Mutating a nanobody against a Lewinellaceae arabinanase domain protein

The target is an extracellular endo-alpha-(1->5)-L-arabinanase C-terminal domain-containing protein from Lewinellaceae, possibly just one domain of it: MKIAKNLMIALLISAAFAACKKDDGPGVKSIEGVWVGKWGDGSDEPSYYYKLQVKKGGELVRWDEDGDVIATGTWSLDGINFEGSYTMNNGYSFSVKALFSDIAGELTGTWGEGDSYANGGTFDLKKQ

The starting binder is a nanobody of 124 residues: DVQLVESGGGLVHPGGSLRLSCAASGRTFRIFATGWFRQAPGKDREFVAAIKVFTGKTYYADSVQGRFTISRDNDKNSVYLQMNSLKPEDTAVYYCAASLYDASSFGEEYFQYWGRGTQVTVSS

The two are predicted to dock like this:
């Protein structure tokens, strides 16, 4: 019973993410594209190169500065609240949450290892 | 919060080989490149080789190209430097270093974490 309930909760969470992908309002279209900026470690000001491609259909791709894909994952947007997760080519995974400013073309938020949004640091991205 | 420990240094005759190892521990999930620098007595520390963690691309200083090979074992968070055809000019302290940058620039200012170094001596 407990195992079946936990499986149902996991399936509902996955379905919720898929449902969020189907919200095609103007903000969702505005967020799609290439975002470049910097990530920071802990409380340090963001200083390390960071590039995300936010794709239609909820796909998230991370690129290195050489132009190689180094991670793939998923994103969702709920109002101005952006969330994403992706897995690096070596199997490490990360999660991000950010505030989306359509007018400024900015994503400003936090990142973490695995399912955390908080044990890593901050980031700022600008739409290209 | 990242610690790097080098091993495998020693004394070898010209033309010989050595294999250096660098084991990383701590918050290694943030490391985008690992590499080797070296410093001979009286000289500035210089880049030797690097490997990008997530693509496996490798980079070498001209002075070691074709003689040295860098490789990575992701499961052990370890990087290796196979040094073949060693010359007296390769005598130096070799430092393992790790970068949070996902760029292909390998000046020492791009590396945030450093090992204590391991001595390599190439002598008759």

The target site combines strands bearing aromatic and hydrophobic residues (W39, Y48, Y49, I70, M88, Y92, F94, W111) with acidic residues: D41, E113 and a loop carrying D64, E65, D66 and D68. The binder's CDR1 lies near D41, Y92 and W111, its CDR2 spans the acidic loop and M88, and its CDR3 runs from Y48 to that loop. Numbering is sequential along each chain, not an antibody scheme.

Every structure and binding effect here is computed, not measured. Each candidate mutates the working design, the best so far, and is compared with it. Mutations are always in the binder.

T28→P + L100→Y + A103→L ranks far worse. Originally T28 grazes the target's Y92, L100 rests against its W39 and Y48, and A103 meets its E65. The mutant cannot be placed reliably on the target, so there are no new contacts to interpret. A stiffened backbone or crowding by the larger side chains are possible causes.

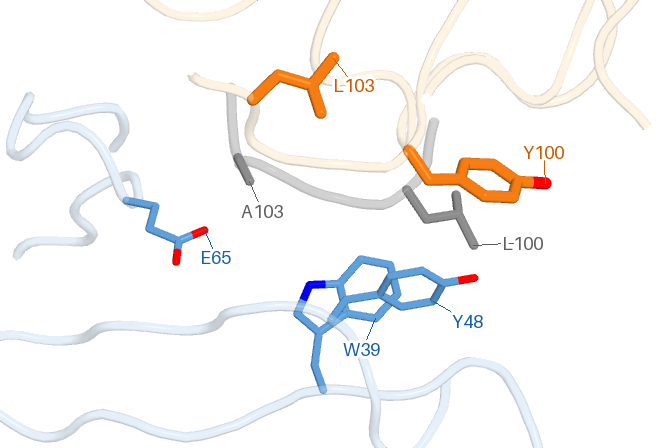
L100→Y and A103→L near target W39, Y48 and E65, with old side chains gray, new ones orange and target residues blue. Only one of the repeated predictions is pictured each time, with dashes for its possible hydrogen bonds; the text follows the consensus of the predictions, so the two can differ.

With R30→S + L100→I + S104→P, predicted affinity is much lower. Serine gives up the arginine's salt bridge to target D41 and its contact with W111. Isoleucine still reaches target Y48 but not W39, and proline cannot donate the hydrogen bond that S104 makes to target D66. All three positions lose something, so none can be singled out.

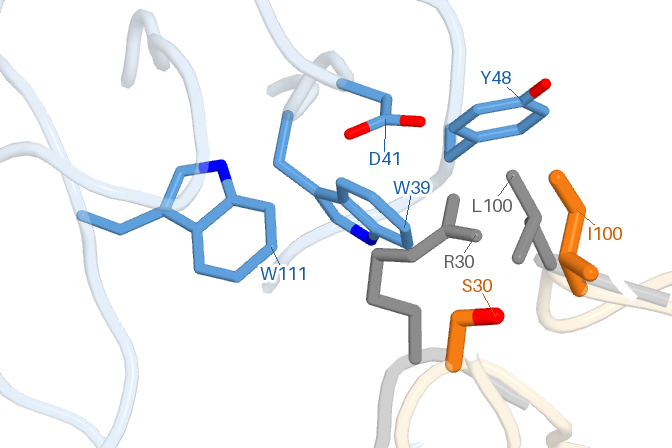
L100→I and R30→S with target W39, D41, Y48 and W111.

R30→K + Y101→T + D102→Y comes out about level in the prediction. Lysine keeps the salt bridge to target D41, though not the W111 contact, and threonine still meets target Y48. Y102 leans on target D66, abandoning the aspartate's backbone hydrogen bond with E65 but also removing a negative charge beside it. Binder S104 loses its bond to D66. Gains and losses may cancel, and the starting sequence stays.

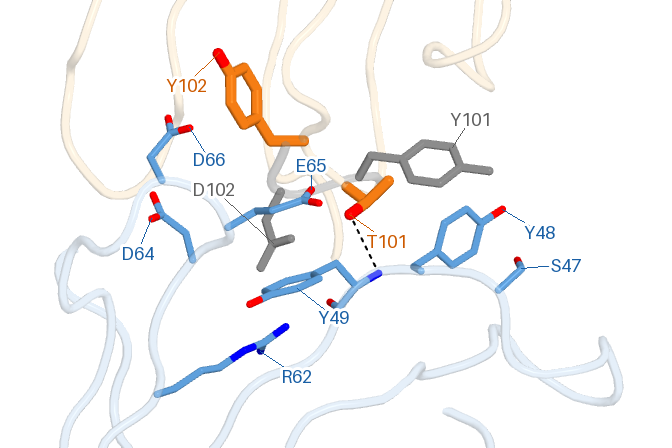
D102→Y and Y101→T beside target Y48, Y49 and D64 to D66.

R27→L + F29→N + D102→R is predicted to weaken binding. Leucine loses the arginine's salt bridge to target D41 and hydrogen bond to the N119 backbone. Asparagine stays against target Y92 and F94 and hydrogen-bonds to E113, but leaves W111. R102 pairs with target E65, and new salt bridges appear elsewhere, yet these apparently do not repay what is lost.

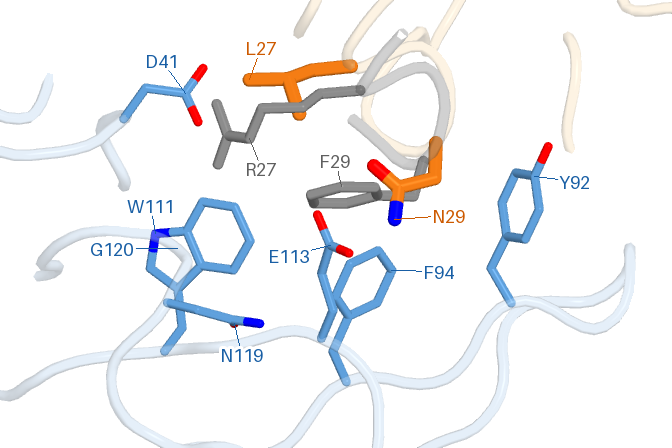
F29→N and R27→L among target D41, Y92, F94, W111, E113 and N119.

F54→Y + A103→S + Q112→N ranks better. Tyrosine preserves the phenylalanine's contacts with target I70, M88 and N90 and the backbone hydrogen bond to N89, while also reaching Y92. The shorter amide at 112 turns a simple contact with target Y48 into a hydrogen bond, and S103 only brushes E65. Either added interaction could contribute. All three mutations enter the working design.

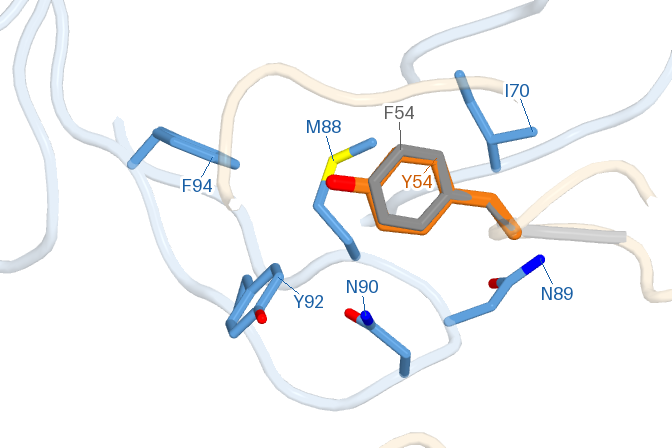
F54→Y with target I70, M88, N89, N90, Y92 and F94.

F29→Y + G107→S leaves predicted affinity essentially unchanged. Tyrosine sits against target Y92, F94, W111 and E113 just as phenylalanine does, as might be expected when the ring is retained. Position 107 stays clear of the target, and binder R27 loses its bond to the N119 backbone. The pair is not kept.

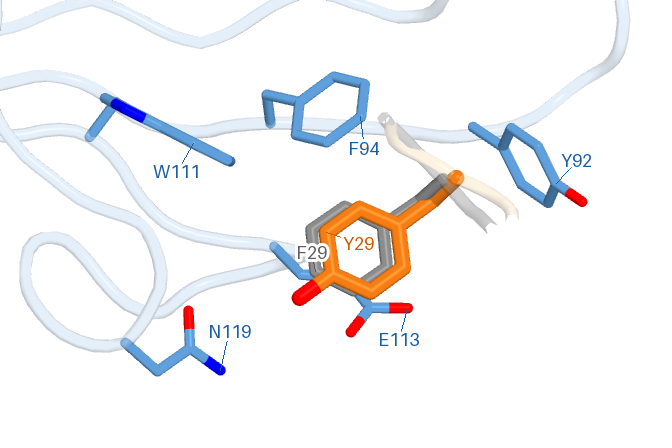
F29→Y amid target Y92, F94, W111 and E113.

Y101→L + S104→H comes out behind in the prediction. Leucine still contacts target Y48 and histidine still hydrogen-bonds to D66, so the mutated positions explain little. Elsewhere, binder K52 loses its salt bridge to D64 and Y54 parts from Y92, hinting at a shift in how the loops sit.

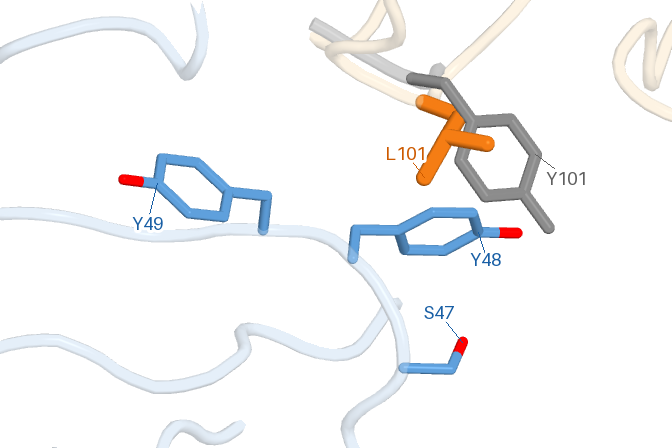
Y101→L next to target S47, Y48 and Y49.

R27→N + D102→R + S104→N is expected to hurt badly. It replaces the residues that pair with target D41, rest on Y49 and D64, and hydrogen-bond to D66, and no trustworthy arrangement of the complex emerges. This is the second setback in which R27 is removed and R102 introduced together, so their effects cannot be separated.

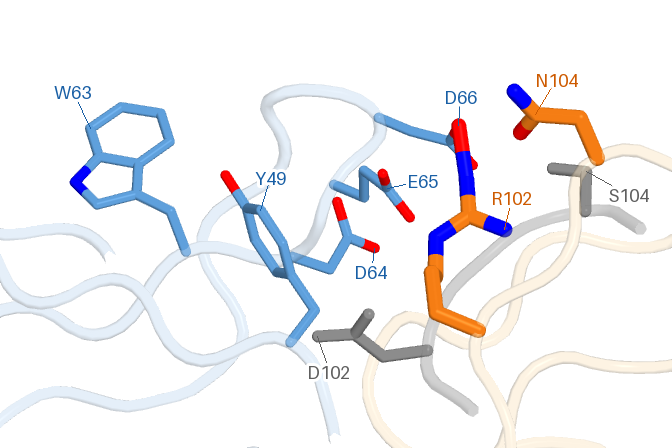
D102→R and S104→N by target Y49 and W63 to D66.

For F29→Y + F32→H + G107→S, predicted affinity is higher. Y29 and S107 behave as before, and since that pair alone makes no difference, the gain points to F32→H, at least in their company. Phenylalanine presses against target W39 and R62, whereas histidine only skims them and I70. Lighter contact does not itself explain a gain, but a smaller, more polar ring may be easier to accommodate beside R62. The working design takes all three.

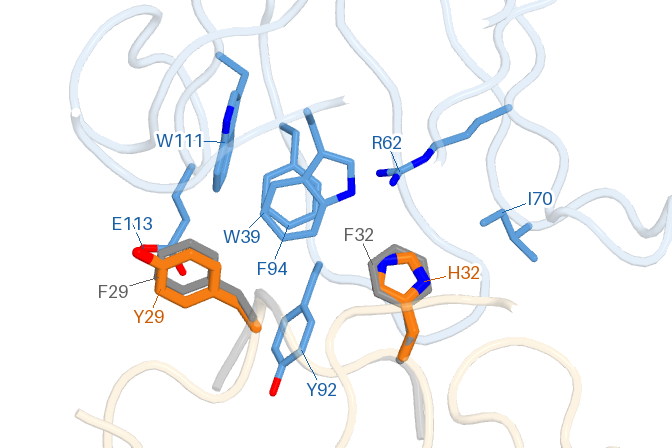
F29→Y and F32→H with target W39, R62, I70, Y92, F94, W111 and E113.

R30→I + E108→P is predicted to strengthen binding. The arginine lies against target W39, D41 and W111 and forms a salt bridge with D41, while isoleucine touches them only lightly. That bridge is therefore dispensable here, which cautions against blaming its loss for the earlier R30→S result. Binder T28 gains a hydrogen bond to target Y92. Position 108 makes no lasting contact either way, though proline might stiffen CDR3 and removes a negative charge from a binder facing an acidic site. Both mutations are carried forward, with the credit undivided.

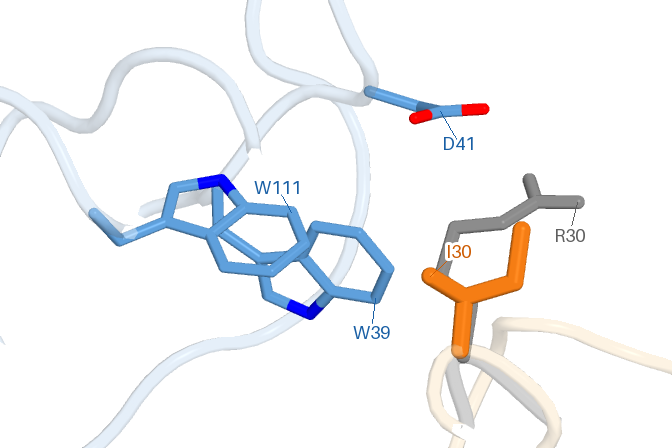
R30→I near target W39, D41 and W111.

K52→R + Y54→I + D102→N falls far behind in the prediction. Arginine maintains the salt bridge to target D66. Isoleucine stays against target I70, M88, N89 and N90, but loses Y92 and the backbone hydrogen bond to N89. Asparagine removes the charge near target E65 yet keeps only the D64 contact, and binder S104 lets go of D66. Closer contact between binder H32 and target W39 and R62 does not rescue the candidate.

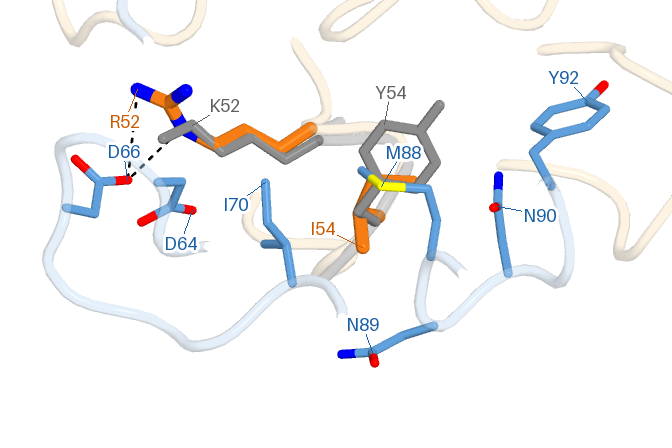
Y54→I and K52→R with target D64, D66, I70, M88, N89, N90 and Y92.

Y54→V + T55→H + Y101→F also ranks much worse. Valine, like isoleucine, loses target Y92 and the hydrogen bond to N89. H55 keeps the threonine's contact with target D68, reaches I70 and hydrogen-bonds to D64, while F101 remains against Y48. The repeated pattern suggests that short, branched side chains cannot replace the ring at 54, although neither is tested alone.

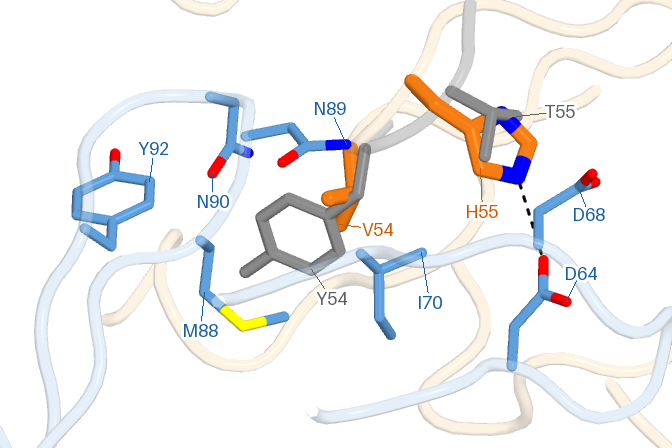
Y54→V and T55→H among target D64, D68, I70, M88, N89, N90 and Y92.

Predicted affinity drops sharply with T28→F + L100→I. Phenylalanine touches target Y92 but lacks the hydroxyl that hydrogen-bonds to it. Isoleucine retains both target W39 and Y48, while binder Y29 loses W111 and Y54 loses Y92. The bulk at 28 may disturb this aromatic cluster. However, both candidates with I100 fare very poorly, so branching near the backbone there is also suspect.

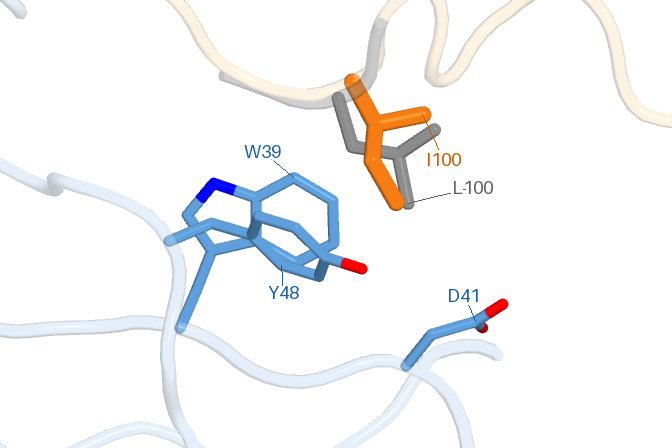
L100→I beside target W39, D41 and Y48.

Y29→K + L100→K ranks about the same. Of the tyrosine's target partners, K29 keeps only Y92, and binder T28 loses its hydrogen bond. K100 preserves the leucine's contacts with target W39 and Y48, and adds a salt bridge to D41 and a hydrogen bond to Y48. Lysine's hydrocarbon stem and charged tip may suit that spot well enough to offset the lost ring. The working design is unchanged.

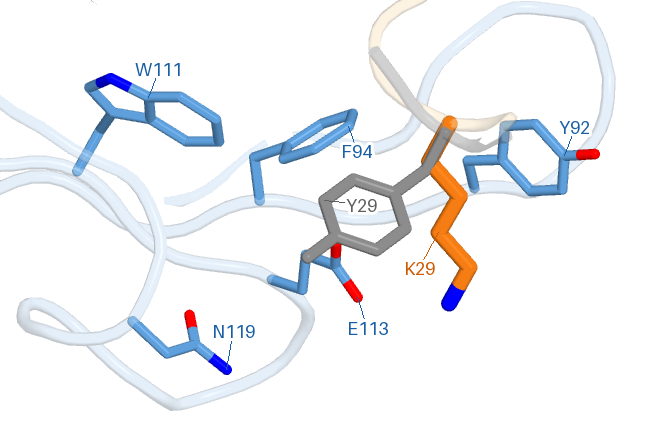
Y29→K with target Y92, F94, W111 and E113.

Y101→F + D102→Y is predicted to weaken binding greatly. F101 still meets target Y48. Y102 trades target Y49, D64 and the hydrogen bond to the E65 backbone for contact with D66, and binder S104 loses its bond to D66. Similar changes accompany Y102 in the earlier, neutral candidate, so they do not fully explain this result. The different background may matter, as may F101, which appears in two large drops.

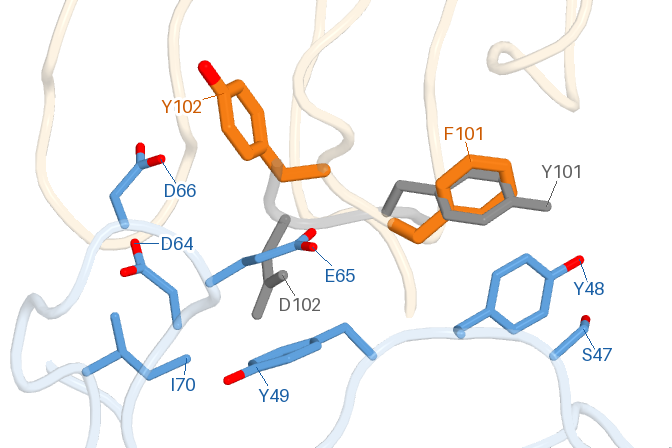
D102→Y and Y101→F near target Y48, Y49 and D64 to D66.

The best design overall carries F29→Y + R30→I + F32→H + F54→Y + A103→S + G107→S + E108→P + Q112→N. It ranks far better than the start, and its interface is predicted with confidence.

Its sequence is: DVQLVESGGGLVHPGGSLRLSCAASGRTYIIHATGWFRQAPGKDREFVAAIKVYTGKTYYADSVQGRFTISRDNDKNSVYLQMNSLKPEDTAVYYCAASLYDSSSFSPEYFNYWGRGTQVTVSS

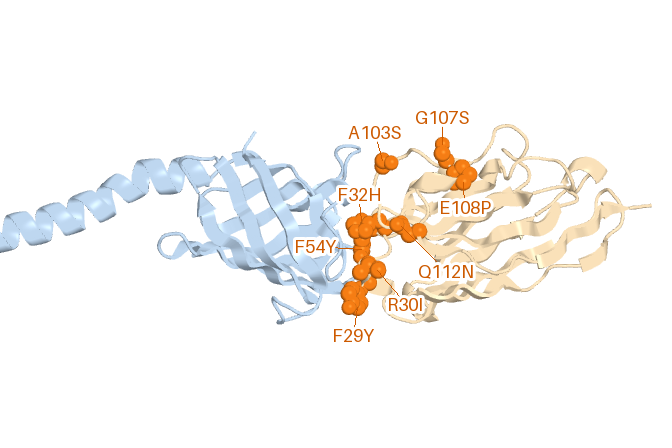
The whole final complex, with the target pale blue, the binder pale orange and side chains that differ from the start as orange spheres.

The predictions favor aromatic rings at binder positions 29 and 54: the first against target Y92, F94, W111 and E113, the second across I70, M88, N90 and Y92, with a backbone hydrogen bond to N89. Around target W39 and Y48, they favor leucine at 100, where lysine may also serve, and tyrosine at 101. Histidine is preferred to phenylalanine at 32, and position 30 need not be charged.

Polar contacts surround these. The favored design pairs binder R27, K52 and K57 with target D41, D66 and D68, and hydrogen-bonds T28 and N77 to Y92, S104 to D66, and N112 to Y48. Binder D102 holds the E65 backbone despite the like charge, and no candidate replacing it comes out ahead.

With the caveat that these mutations are all tested in combinations, the predictions argue against short, branched residues at 54, isoleucine or tyrosine at 100, phenylalanine at 101, and replacing R27, T28 or S104. Even on this acidic surface, an extra salt bridge does not reliably raise predicted affinity.